Q: The target is a DUF4911 domain-containing protein from Syntrophobacteraceae, and the binder is an antibody Fv. These are the sequences.

Target: MDPRRCSVYEVVLNPASIHLLTSIVEAYEGVGTVTTVDRRLALVHISTAPGCEDVVRAVVEAERLRLGIRSVRETNRFAP

Starting Fv: VH: EVQLQQSGAELVKPGASVKLSCTASGFTFTNGFMHWVKQRPEQGLEWIGRINLSNGATKYDPKFQGKATITADTSSNSAYLQLSSLTSEDTAVYYCSRMLGPGYYSYWGQGTLVTVSA VL: DIQMTQSPSSLSASLGGKVTITCKASQDVYRIVAWYQHKPGKGPRLLIHYASLLAPGIPSRFSGSGSGRDYSFSISNLEPEDIATYYCLQLNSIKTFGGGTKLEIK

Predicted starting complex, target first:
């Protein structure tokens, strides 16, 4: 039973770039999981392992223009 | 503390096989990947392949298909690299590694020297 | 296979100085590039990941940059413990190392 918080990053980006974001996150063993929430809106969640928030933030900031990231929101809630 | 402890140096003859071990301590061995890397004398590093510790699935650089076999035994917290049909080209130091593990720590074993000599 | 062309193959520099090492990938690697330090008798040590992020405990005199196919790594304010061989590594599906750069400090 994990009482630790799990950060979820809600990211809206260019639909054509979802696979690139997923590939970048998956290159890191155990950092997180990308889930497509709404394919039409290209809304995804990055469910981030505890302690890995800084790399997820760095990826999102570094790839903002290239992936067409339009918004990012961090939550400190348990992911479903 | 996280450590990867590798088996000792090997002196073997051409045509033989060898099995190297890498034993983990200080972390849970049942998830993530274990990688193997080769370094020939005075040459660079080459990635051999990796094993998924949760399901046993492997992936190899095509150069090592048929040469290398990677296995794991979660009950002993160990991963293994078997090298077959040894030649002088297999003389190298072999490393095990959790390359980009949790928290961005990269854990590497100390290396095992394999010398193939007639 | 993605080739990583690392330059130069060797370097000689003075204490307190700065060196820069480059890697060029044969195709876009999407900043999934790490830089490792390797000393004899030890396993490699991760310095930089995701092209520019410092690994835990690594001093800021190490730095990395790049995107697409072109990546750079620098050490400023060189210290004697920096004598080592340095490798870039692209971390896509089949991992490939650069050829390495041997650093000497005179």

Where do they meet?

A: The site spans helical target residues from Leu20 to Ala27 and Val55 to Arg66, plus loops around Tyr28, Glu29 and Gly51. H: and L: mark the antibody's heavy and light chains, each numbered sequentially, and unprefixed residues belong to the target. All structures and binding changes here are computed predictions, not measurements.

Q: What happens with L:Y30Q in CDR-L1 and L:L91I in CDR-L3?

A: Predicted affinity is higher, and this variant becomes the parent. L:Gln30 keeps the tyrosine's packing against Leu20 and adds hydrogen bonds to Arg66, one involving backbone. Either residue at L:91 only grazes Ala27, while H:Pro102 gains contact with Gly30. The new hydrogen bonds plausibly help, though neither mutation is tested alone.

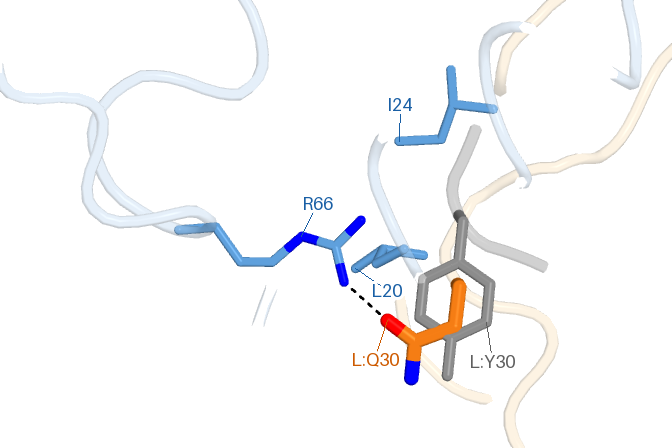
L:Y30Q near Leu20, Ile24 and Arg66, with the old side chain gray, the new one orange and target residues blue. The close-ups each come from a single predicted structure, whose polar contacts are dashed; a bond that most other predictions lack is treated as absent in the text.

Q: And H:G103R in CDR-H3 with L:I32Y in CDR-L1?

A: The predicted effect is strongly negative. In the parent, H:Gly103 brushes Gly51 and Cys52, and L:Ile32 rests against Ile24. Both replacements are bigger and might crowd the interface, but no reliable binding arrangement emerges to show this.

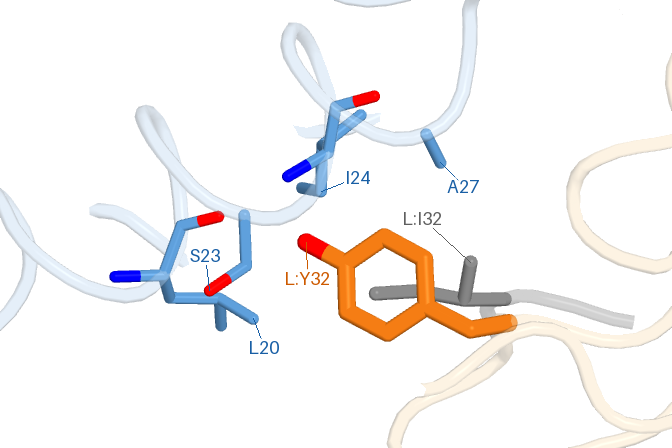
L:I32Y overlaid on the parent's pose, near Leu20, Ser23, Ile24 and Ala27.

Q: What about H:G103M with L:Q30H?

A: Predicted affinity is about the same, so the parent stays. H:Met103 makes no lasting target contact. L:His30 keeps the Leu20 packing and a hydrogen bond to Arg66 but loses the one involving backbone, suggesting that another polar side chain can serve here.

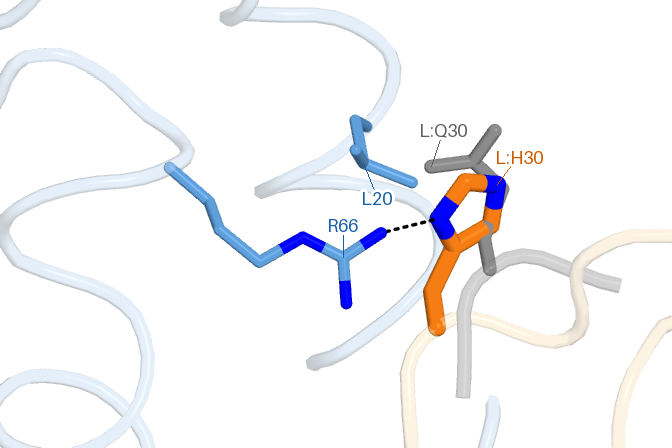
L:Q30H beside Leu20 and Arg66.

Q: What does H:L100G in CDR-H3 do?

A: The predicted effect is neutral, and the leucine is kept. It lies against Tyr28 and forms a backbone-to-backbone hydrogen bond with Glu29, whereas glycine hardly reaches either. H:Gly101 takes over that bond, and H:Phe33 replaces H:Pro102 against Gly30, which may compensate.

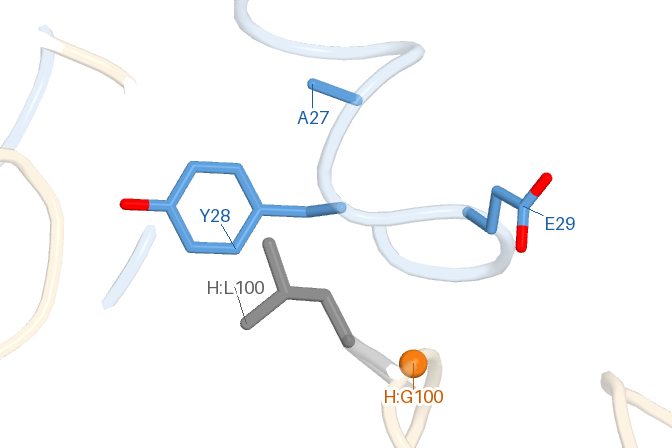
H:L100G near Ala27, Tyr28 and Glu29.

Q: How does H:F33K in CDR-H1 fare with the framework mutation L:H49W?

A: Predicted affinity is lower. H:Lys33 lies against Glu29 as phenylalanine does, without forming a salt bridge. L:Trp49 extends the packing from Tyr28 and Val55 to Ala58 and Val59, but loses histidine's hydrogen bond to Tyr28. H:Pro102 also leaves Gly30. The lost bond may outweigh the added packing, though either mutation could be responsible.

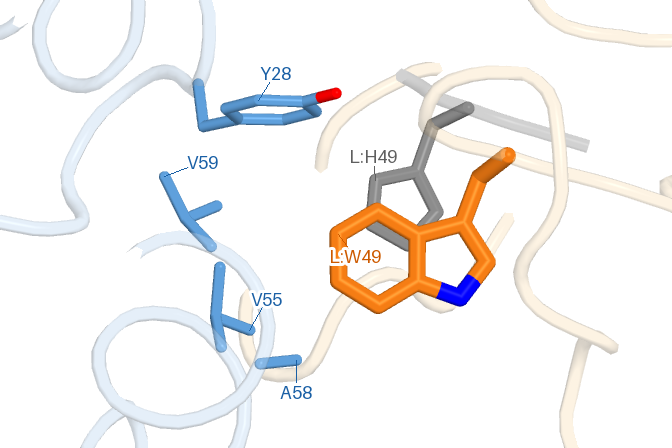
L:H49W among Tyr28, Val55, Ala58 and Val59.

Q: And H:Y104I in CDR-H3 with L:Y50S in CDR-L2?

A: Predicted affinity is far lower. In the parent, H:Tyr104 contacts Val55, while L:Tyr50 covers Ile24, Ala62 and Glu63 and hydrogen bonds to Glu63. Serine is probably too short to do that job, but the complex cannot be placed with confidence, and the pair leaves the cause open.

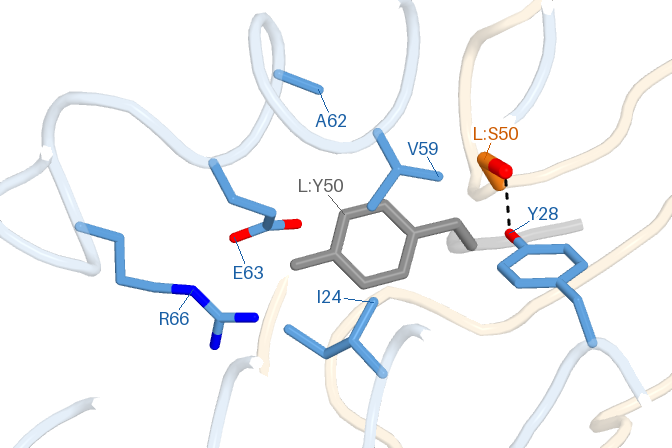
L:Y50S with Ile24, Tyr28, Val59, Ala62, Glu63 and Arg66.

Q: What comes of L:S93G in CDR-L3?

A: Predicted affinity is essentially unchanged, and the serine stays. Neither residue touches the target consistently. Elsewhere, H:Pro102 trades Gly30 for Val55.

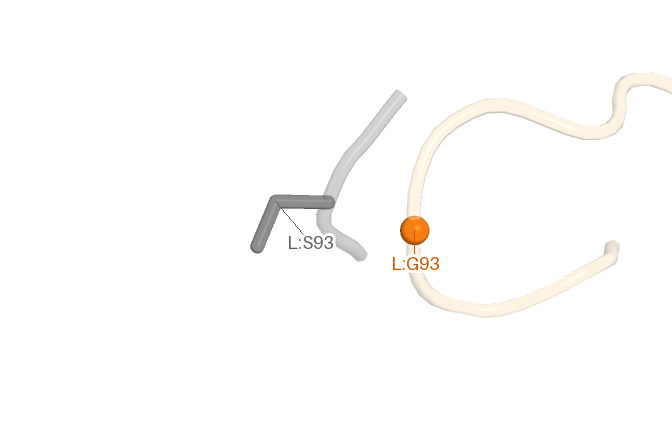
L:S93G, with no target residue near enough to draw.

Q: What about H:F33I with L:I91M?

A: The predicted effect is neutral, so neither is carried forward. H:Ile33 preserves the packing on Glu29, and L:Met91 skims Ala27 just as isoleucine does, although L:Leu53 loses Ala58. The two positions seem to tolerate these nonpolar swaps.

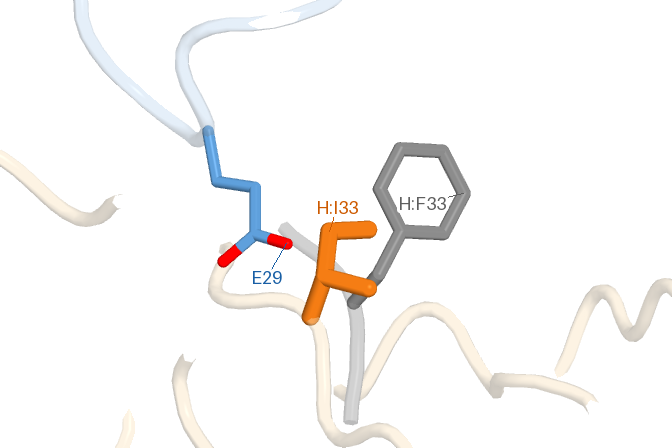
H:F33I beside Glu29.

Q: What does L:L53K in CDR-L2 do?

A: This variant has lower predicted affinity. Leucine sits against Ala58, and a charged lysine probably suits that nonpolar surface poorly. Its own contacts are unknown because the modelled placement is unreliable.

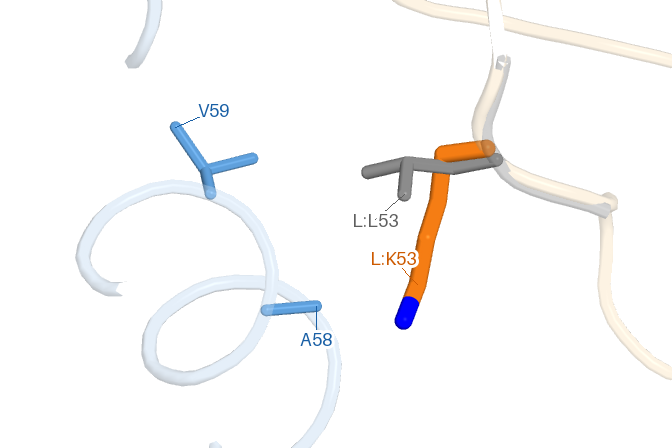
L:L53K overlaid on the parent's pose, near Ala58 and Val59.

Q: And H:R98K in CDR-H3 with L:R31G in CDR-L1?

A: The predicted effect is strongly negative. H:Arg98 pairs with Glu29 in the starting design but has no stable target contact in the parent. L:Arg31 forms a salt bridge with Glu63, which glycine cannot. That loss is a plausible cause, but the mutations come together and yield no dependable arrangement to inspect.

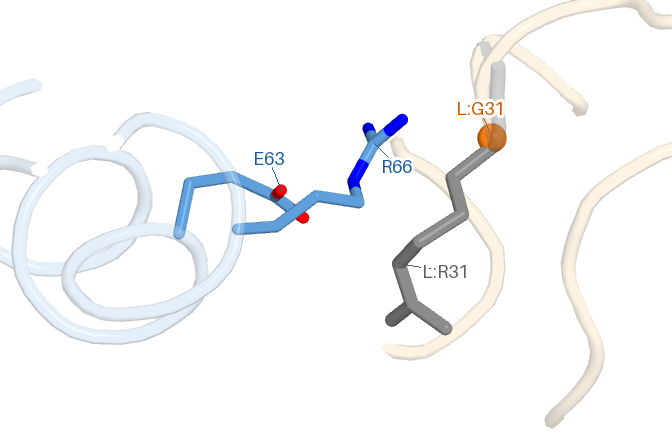
L:R31G overlaid on the parent's pose, near Glu63 and Arg66.

Q: What happens with H:Y104I alone?

A: Predicted affinity is higher, making this the new parent. Isoleucine keeps the Val55 contact while the antibody shifts on the target. H:Phe33 and H:Leu100 now meet Gly30, and H:Gly101 makes a backbone hydrogen bond with Glu29. In exchange, H:Pro102 leaves Gly30 and L:Gln30 leaves Leu20. The smaller, branched side chain may let CDR-H3 settle better. This result also points to L:Y50S as the problem in the earlier pair.

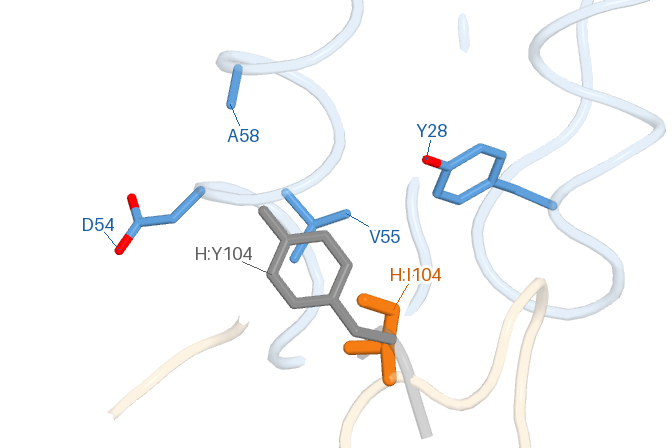
H:Y104I near Tyr28, Asp54, Val55 and Ala58.

Q: How about H:L100F with L:L53R?

A: Predicted affinity is much lower. H:Phe100 contacts Tyr28 in place of Gly30. L:Arg53 keeps Ala58 and gains a salt bridge to Glu61, but gives up leucine's contact with Val59. The antibody shifts, and H:Gly103 gains a backbone bond with Gly51, while H:Gly101 loses its bond with Glu29 and H:Pro102 leaves Tyr28. As with lysine, a charge at L:53 may fit badly, though the phenylalanine could contribute.

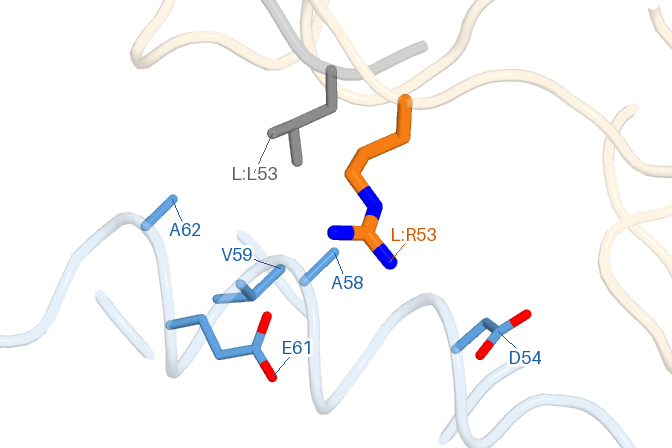
L:L53R near Asp54, Ala58, Val59, Glu61 and Ala62.

Q: And H:I104L with L:Y50F?

A: The predicted effect is strongly negative. Lacking the hydroxyl, L:Phe50 loses the hydrogen bond to Glu63, and its packing on Tyr28 goes too. H:Leu104 touches Tyr28 as well as Val55. The antibody moves, gaining a hydrogen bond from H:His35 to Glu29 but losing the H:Gly101 bond and the Gly30 contacts of H:Phe33 and H:Leu100. The hydroxyl may matter, yet so may the side-chain shape at H:104.

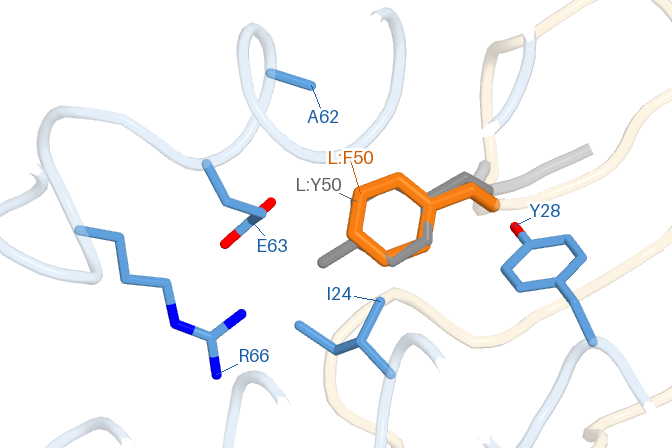
L:Y50F with Ile24, Tyr28, Ala62, Glu63 and Arg66.

Q: What about L:I32V with L:N92F in CDR-L3?

A: Predicted affinity is higher, and both mutations join the parent. L:Val32 keeps Ile24 and exchanges Ala27 for Tyr28. L:Phe92 reaches Ser23, where asparagine has no persistent contact. L:Gln30 regains Leu20 and a hydrogen bond to Arg66, and L:Tyr50 adds Val59. A trimmed side chain and an added ring may together fit this helix better, but their contributions cannot be separated.

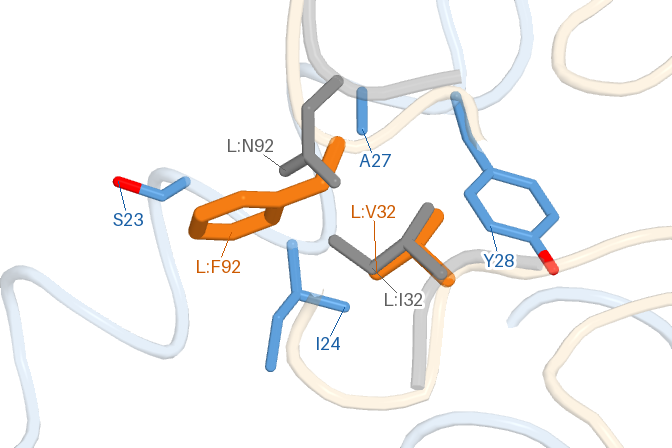
L:I32V and L:N92F near Ser23, Ile24, Ala27 and Tyr28.

Q: What does L:Y50R do?

A: Predicted affinity ends up far lower. Arginine keeps Ile24 and makes a salt bridge with Glu63, but loses tyrosine's contacts with Tyr28, Val59 and Ala62 and puts a positive charge near Arg66. H:Tyr105 also loses its hydrogen bond to the Gly51 backbone, and L:Leu53 leaves Val59. One salt bridge apparently cannot offset the lost packing and likely repulsion.

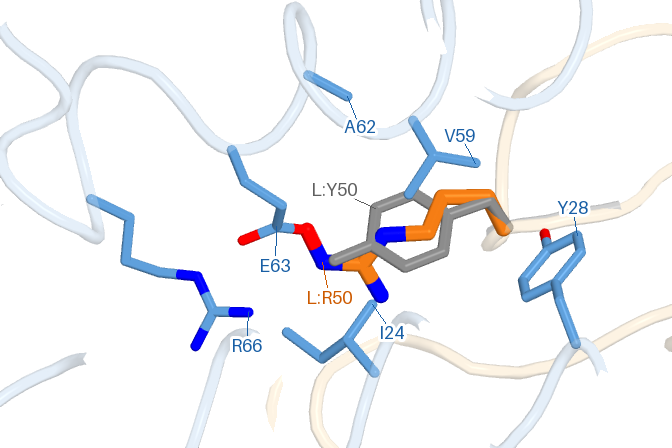
L:Y50R among Ile24, Tyr28, Val59, Ala62, Glu63 and Arg66.

Q: Which design is best overall?

A: The one carrying H:Y104I, L:Y30Q, L:I32V, L:L91I and L:N92F. Its predicted affinity is far higher than the starting design's, with moderate confidence in the modelled interface.

Final Fv: VH: EVQLQQSGAELVKPGASVKLSCTASGFTFTNGFMHWVKQRPEQGLEWIGRINLSNGATKYDPKFQGKATITADTSSNSAYLQLSSLTSEDTAVYYCSRMLGPGIYSYWGQGTLVTVSA VL: DIQMTQSPSSLSASLGGKVTITCKASQDVQRVVAWYQHKPGKGPRLLIHYASLLAPGIPSRFSGSGSGRDYSFSISNLEPEDIATYYCLQIFSIKTFGGGTKLEIK

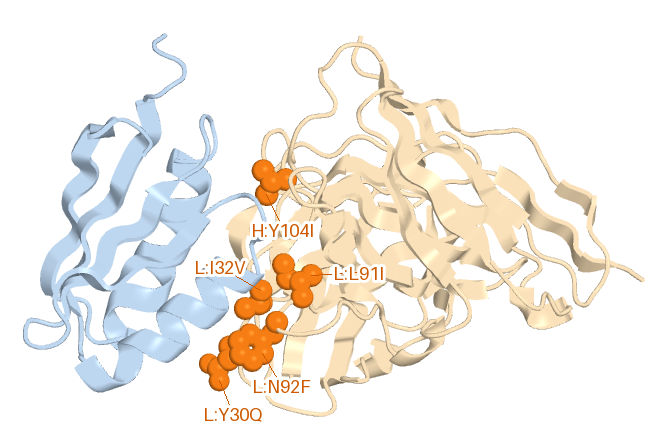
The final complex, with the target pale blue, the binder pale orange and side chains that differ from the start as orange spheres.

Q: What does this target want from a binder?

A: The predictions favor tyrosine at L:50, covering Ile24, Tyr28, Val59 and Ala62 while hydrogen bonding to Glu63. Around it they favor compact nonpolar side chains: L:Val32 on Ile24 and Tyr28, L:Leu53 on Ala58 and Val59, and H:Ile104 on Val55. The best design also lays L:Phe92 against Ser23.

Its polar contacts pair L:Gln30 with Arg66, L:Arg31 with Glu63 and L:His49 with Tyr28. Glu29 is held by a salt bridge from H:Arg50 and by the H:Gly101 backbone. H:33, L:91 and L:93 appear to allow some variation.

The predictions argue against replacing L:Tyr50 or putting a positive charge at L:53, even when a salt bridge results. Less certainly, since these mutations come only in pairs, they discourage bulk at L:32 or L:49 and removing L:Arg31.